Q: The target is CutA, a divalent cation tolerance protein from Shewanella.

Its sequence is: MQPQYLVVSTSCPDDVHANRIAHALVAARIAACVHISAPIRSVYAWEGKICEEQEISLHIKCLQTRYAELEQLVLKLHPYQVPEIIAVPVTHGLPAYLDWIKDNTQP

The starting design, an 87-residue minibinder, is: GYEDYFSEEDLEDLYYLLADMVEEDPADLSEEEIEEGFRRKMERVADKLAASGSRYSREEWLAIAEGLLTAFLFLYENGRSLADFFQ

Backbone model:
């Protein structure tokens, strides 16, 4: 059975939180790589109001088998009450790159 | 690896503190005292890196250090080897 790879997305209010989460995930070898974006604008509805915030997006590469640990660690570190944590499966990838993800998230 | 952020002495100090928290023959210190010592060590590392004109500000280095502590404790709670953390 071939392992499933994920790209997990979350967003943070600033670089301080983004760096905290990204380094923690990589240090724990739960994620192979975290892309930290330039500032983005988010527009969303929350508690009956339209909100506009500047945020930093994180795109996290991991194995599906590590998702539960990833989610729990992000929840411990994330400043929001209900953070964005969503995953999409990698349907295609360069085999050497996918191997690199696996190799860097195994003991 | 994390040796890029911390000296060999810093990593050894972190290992010793965490071994006291994990290992069977505990020091006289409470978990809270061990965590506070770790936090203070991380603050000193963040200060040194920020002062060296490094990539991150002091606030960013402190956040990274706190995240590393959280990750370390998380791995411990989930039964993972702490040796993996220092690779």

Where do they meet?

A: On a mostly helical site, spanning target residues Asp15 to Ile30 and Glu69 to Leu77, plus the tail around Pro107. The binder covers it with its third helix and several loops. The structures and binding outcomes here are all predictions, with no measurements behind them.

Q: The binder's Leu75 rests on target Ala28. Does L75F make it a weaker binder?

A: Yes, it is predicted to be weaker. The mutant has no reliable pose, so it is only an inference that a rigid ring fits poorly here.

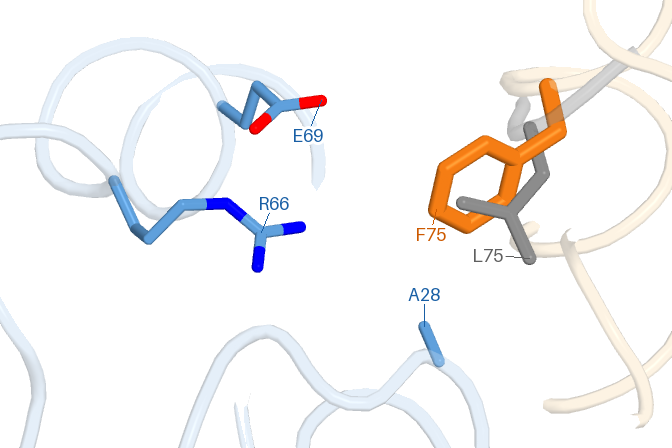
L75F near target Ala28, Arg66 and Glu69, with the old side chain gray, the new one orange and target residues blue. Throughout, dashed lines are the polar contacts of just the one model drawn; the text follows the consensus of the predictions, so the two can differ.

Q: Binder Phe74 lies against target Ile30, Glu69, Gln72, Leu73 and Lys76. Does F74Y bind better or worse than the running best?

A: Neither; the prediction is about the same, so the starting design stays. The tyrosine hydrogen-bonds to target Glu69 but loses Gln72 and Lys76, perhaps an even trade.

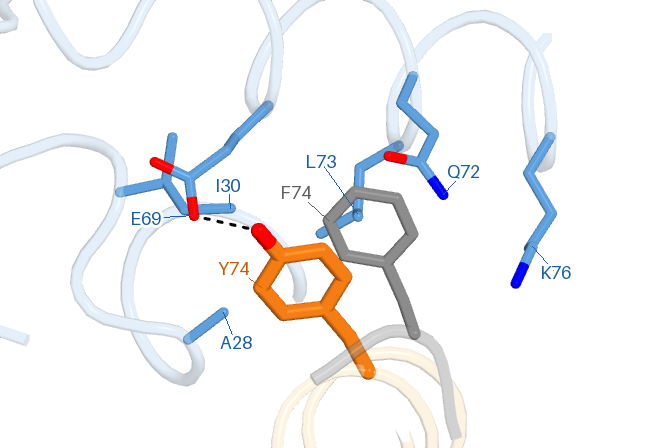
F74Y among target Ala28, Ile30, Glu69, Gln72, Leu73 and Lys76.

Q: Binder Tyr56 and Ile64 both contact target Asn19 and His23, while binder Ala63 meets target Val16 and Arg20. Does Y56L/A63Y/I64T compromise recognition?

A: No, predicted recognition is essentially unaffected, and the set is not kept. Leu56 retains target Asn19, Tyr63 hydrogen-bonds to target His17, and Thr64 to Asn19. These gains may offset the loss of binder Glu66's salt bridge to target Arg20.

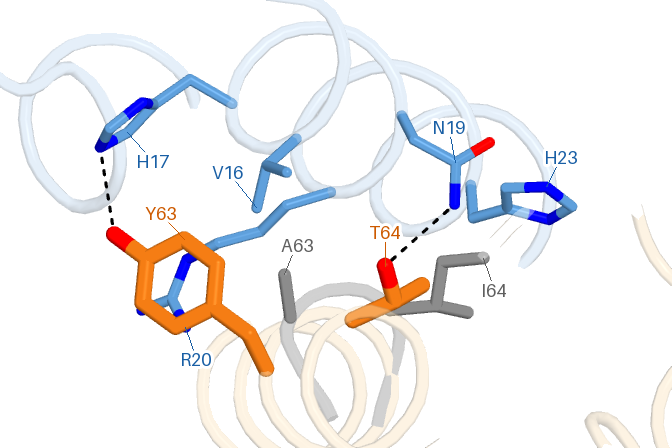
A63Y/I64T with target Val16, His17, Asn19, Arg20 and His23.

Q: Binder Tyr5 leans on target His23. Following Y5H, how does binding compare with the running best?

A: It is computed to be comparable, and Tyr5 stays. The histidine makes no lasting target contact, suggesting that the original one contributes little.

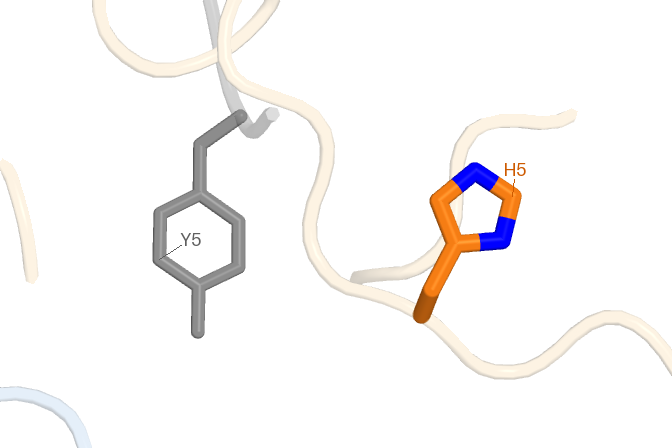
Y5H, with the old binder superposed on the new pose and no target residue close enough to draw.

Q: Binder Ala63 sits on target Val16 and Arg20. Binder Gly67 grazes target Arg20, Ala24 and Leu77, and binder Leu68 skims target His23 and Ala27. Which binds more tightly, A63D/G67L/L68Q or the running best?

A: The running best, by a wide predicted margin. No dependable pose emerges. Added bulk or polarity on this helix face could be responsible, but the three effects cannot be separated.

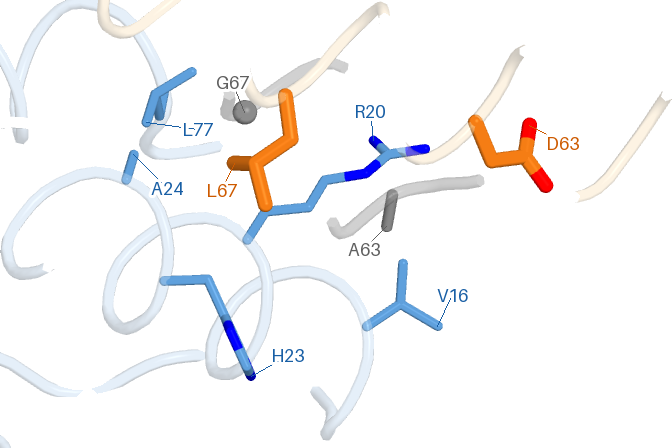
G67L and A63D near target Val16, Arg20, His23, Ala24 and Leu77.

Q: Binder Arg80 forms a salt bridge with target Glu69, touches Pro107 and lies near the target's like-charged Arg66. What is the effect of R80D?

A: Unfavourable: predicted binding suffers. The pose is uncertain, but aspartate would give up the salt bridge and might repel target Glu69.

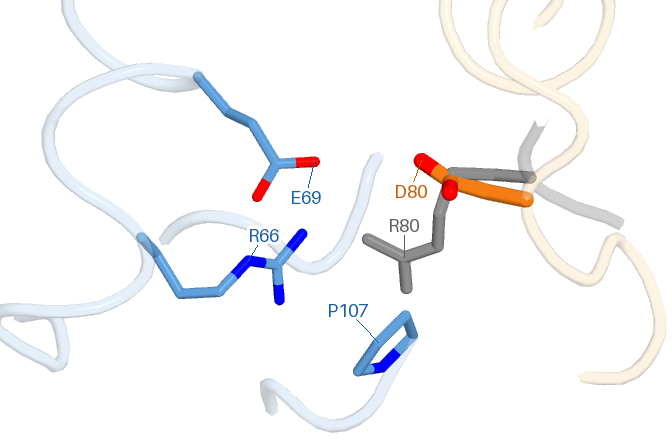
R80D near target Arg66, Glu69 and Pro107.

Q: Binder Leu68 only brushes target His23 and Ala27. Does L68M weaken binding?

A: No, it is predicted to strengthen it, and this mutant becomes the running best. Met68 settles against target Ala27, and binder Ala71 gains target Leu73. A flexible nonpolar chain may fit this space better than forked leucine.

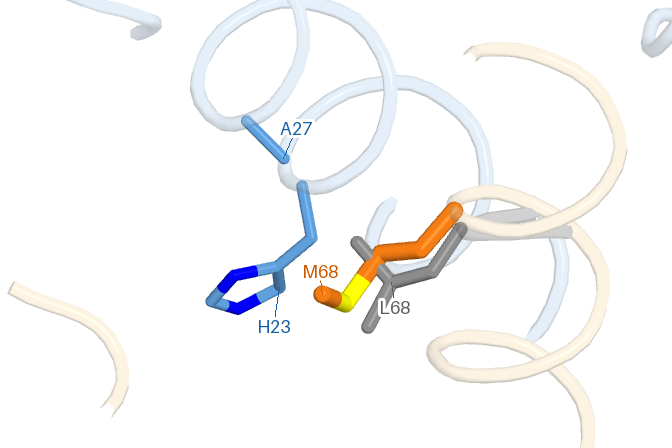
L68M beside target His23 and Ala27.

Q: Binder Glu59 touches target Val16, binder Thr70 meets target Lys76 and Leu77, and binder Phe74 covers target Glu69, Gln72, Leu73 and Lys76. Is E59I/T70M/F74K better or worse than the running best?

A: Far worse; predicted binding drops, and no trustworthy pose remains. Replacing a well-packed ring with a positive charge near target Lys76 is a plausible cause, though F74K is not isolated.

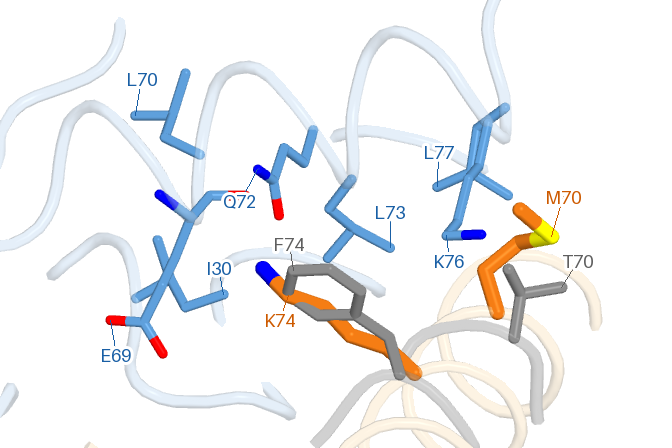
F74K and T70M, overlaid on the earlier design's pose, near target Ile30, Glu69, Gln72, Leu73, Lys76 and Leu77.

Q: Gly53, in a binder loop, has no stable target contact. Does G53S compromise recognition?

A: No, predicted recognition improves, and G53S is carried forward. Ser53 also stays off the target. Binder Tyr2 gains target Val26 and binder Phe72 gains target Ala27, while binder Arg80 loses its salt bridge. Serine may restrain the loop, but the contacts offer no direct explanation.

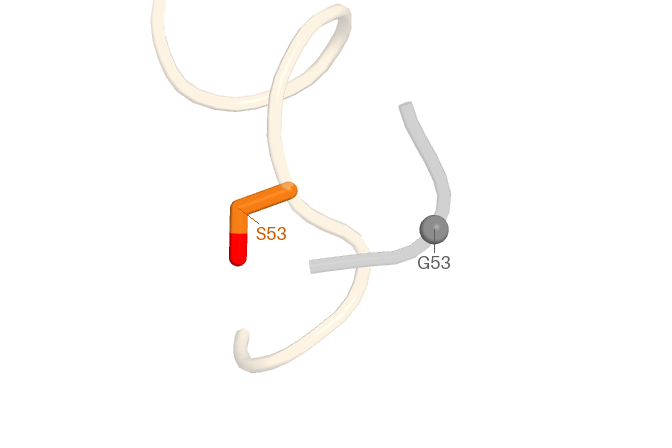
G53S, with the old binder superposed on the new pose and no target residue close enough to draw.

Q: Binder Lys41 and Trp61 make no consistent target contact, and Phe72 rests on target Ala27. Following K41L/W61R/F72Y, how does the binder compare?

A: It is predicted to bind far better and becomes the running best. Tyr72 keeps target Ala27, while Leu41 and Arg61 still lack target partners. Binder Glu66, Ala71 and Gln87 gain packing against target Arg20, Ala28 and Arg29, respectively. The binder may seat differently, but no single substitution can take the credit.

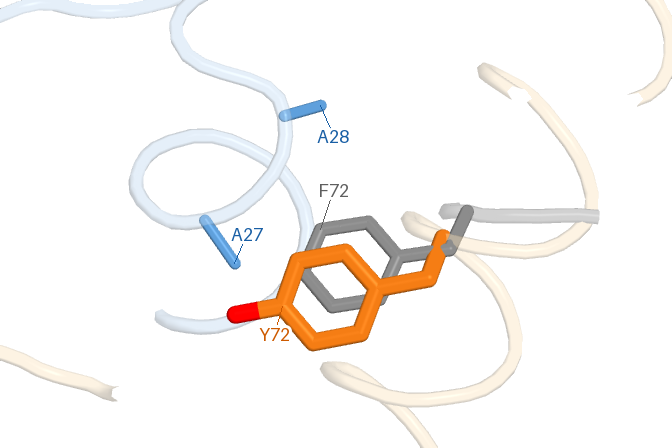
F72Y beside target Ala27 and Ala28.

Q: Binder Ala63 still sits on target Val16 and Arg20. Which binds more tightly, A63V or the running best?

A: The running best does, in the prediction. Valine touches the same residues, but binder Glu59 and Glu60 lose target Val16, as though the extra bulk lifts that end of the helix.

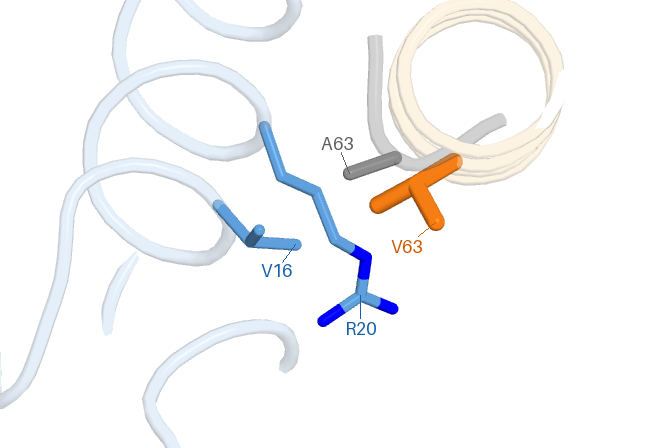
A63V against target Val16 and Arg20.

Q: At that same alanine, how would you characterise A63W?

A: Very unfavourable: computed binding falls steeply. Tryptophan contacts target Arg20 but loses Val16. It probably disturbs the close fit, although size cannot be the whole story, since tyrosine is tolerated here alongside Y56L/I64T.

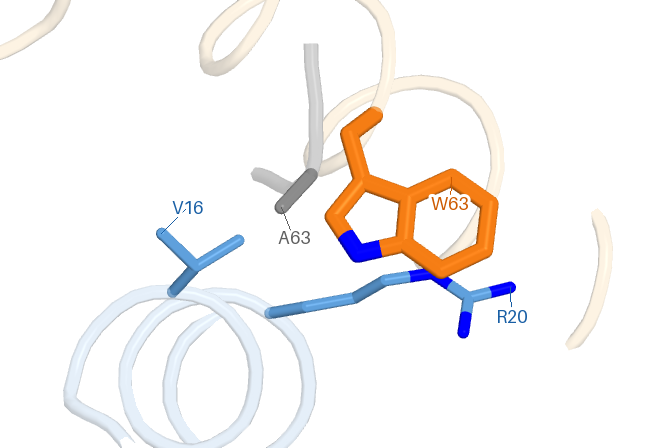
A63W with target Val16 and Arg20.

Q: Binder Asp4 lies in a loop with no regular target partner. Does D4E make a weaker binder?

A: Not weaker, just equivalent in the prediction, so Asp4 stays. Glutamate keeps the charge and likewise finds no partner, which probably explains the tie.

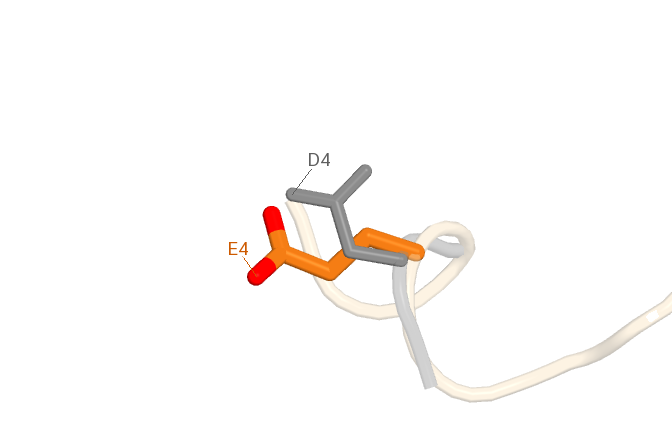
D4E, with no target residue near enough to show.

Q: Binder Gly67 lightly touches target Arg20 and Ala24. Does G67S bind better or worse?

A: Much worse, by prediction. Serine hydrogen-bonds to the backbone of target Arg20, yet binder Glu59 and Glu60 lose target Val16. The helices seem to approach so closely that even a small side chain costs more than the bond returns.

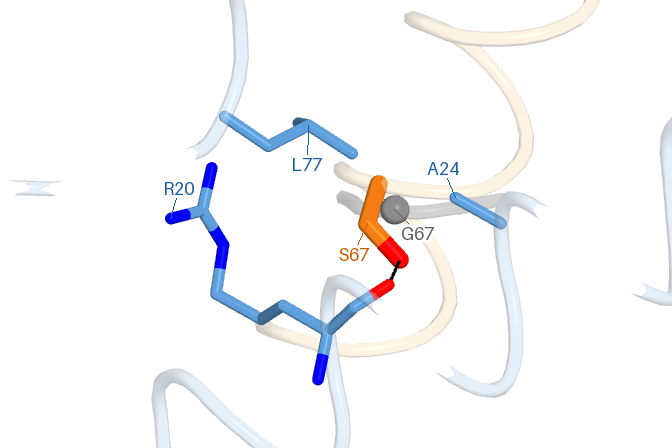
G67S near target Arg20, Ala24 and Leu77.

Q: Binder Ile64 nestles against target Asn19 and His23. Does I64M compromise recognition?

A: Yes, predicted recognition is badly compromised. Methionine keeps only target His23, and binder Tyr56 loses both its target partners. A compact side chain branched near the backbone may organise this patch, which would also fit threonine's tolerance in Y56L/A63Y/I64T.

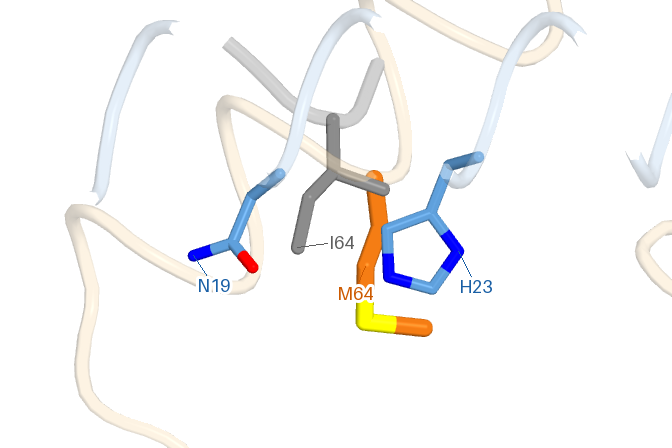
I64M beside target Asn19 and His23.

Q: Binder Met68 now only grazes target Ala24 and Ala27. Following M68W, how does binding compare?

A: It is modelled as far worse than the running best. Tryptophan lies against target His23 and hydrogen-bonds to it, while binder Tyr2 loses target His23 and Val26. The large ring appears to displace a more useful partner.

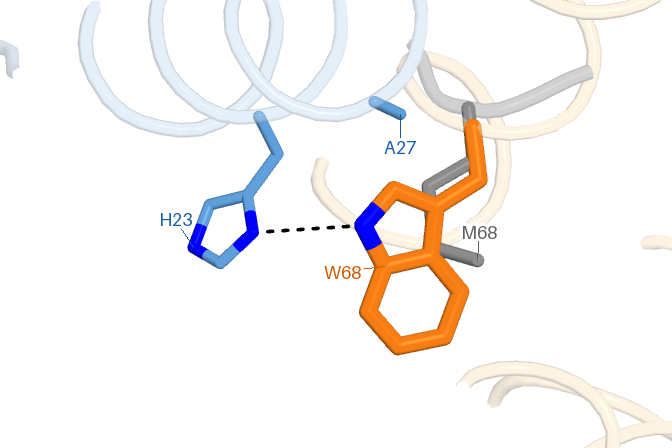
M68W beside target His23 and Ala27.

Q: Returning to binder Ile64, on target Asn19 and His23, which binds more tightly, I64Q or the running best?

A: The running best is expected to, by a long way. The mutant cannot be placed with confidence. Like methionine, glutamine is longer and lacks isoleucine's early branch, so shape may again be the problem.

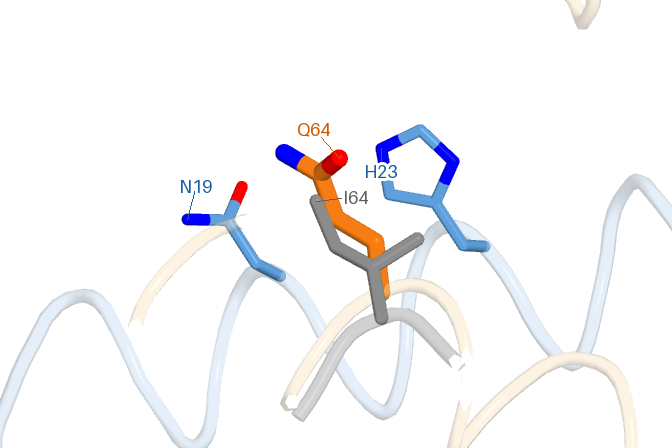
I64Q near target Asn19 and His23.

Q: Binder Tyr2 hydrogen-bonds to target His23 and lies over Val26 and Ala27. What effect does Y2W have?

A: A strongly unfavourable one on predicted binding. Tryptophan holds no steady contact with the target. It lacks the hydroxyl, and its wider ring probably fits this spot poorly.

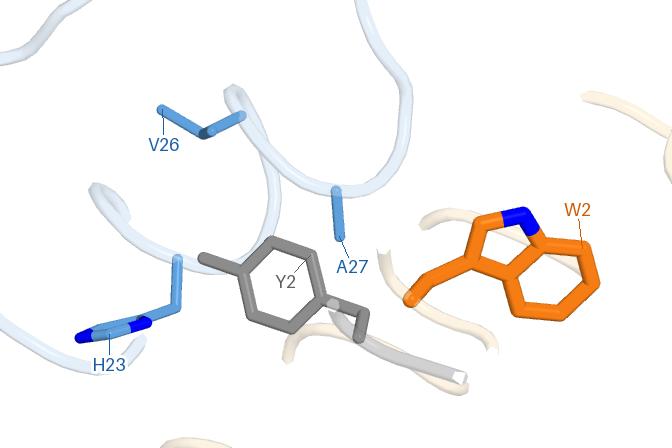
Y2W near target His23, Val26 and Ala27.

Q: Binder Tyr56 rests on target Asn19 and hydrogen-bonds to His23. Does Y56V weaken binding?

A: Yes, it is predicted to be weaker. Valine loses both contacts and is probably too short, since leucine still reaches target Asn19 in Y56L/A63Y/I64T.

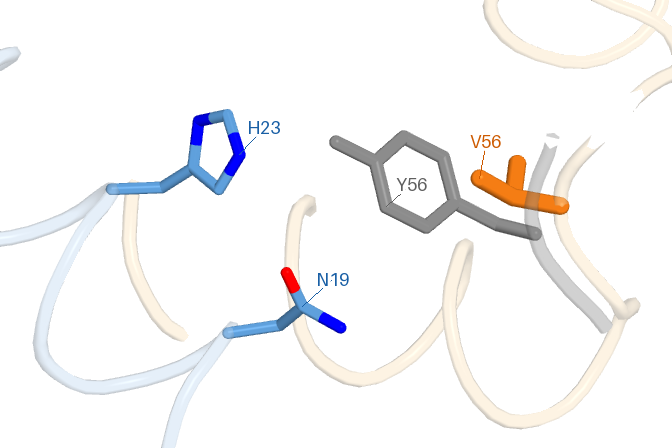
Y56V near target Asn19 and His23.

Q: Which design is best overall?

A: The one carrying K41L/G53S/W61R/L68M/F72Y. It is predicted to bind far better than the start, with a confidently modelled interface.

Its sequence is: GYEDYFSEEDLEDLYYLLADMVEEDPADLSEEEIEEGFRRLMERVADKLAASSSRYSREERLAIAEGMLTAYLFLYENGRSLADFFQ

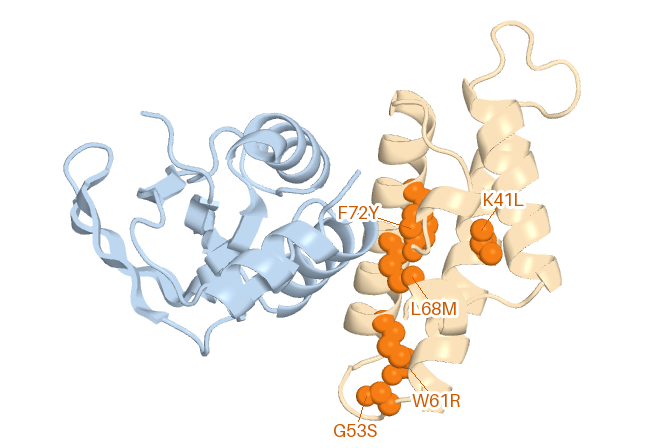
The whole final complex, target pale blue and binder pale orange, with side chains that differ from the start as orange spheres.

Q: What does this target want from a binder?

A: The predictions favour a helix lying close along target Val16 to Ala28. On the binder, that means small Ala63, bare Gly67, branched Ile64 against target Asn19 and His23, and flexible, nonpolar Met68. Binder Tyr2 and Tyr56 both hydrogen-bond to target His23, and binder Glu66 pairs with target Arg20.

Further along, they favour an aromatic ring at binder position 74 over target Ile30 and Leu73, leucine at binder position 75, and arginine over aspartate at 80. They also favour G53S and the K41L/W61R/F72Y set, possibly through indirect effects.

They disfavour crowding binder positions 63 or 67 on their own, tryptophan at 2 or 68, long flexible chains at 64, and a short side chain at 56. A new hydrogen bond is no predicted gain when it comes at the cost of the packing around it.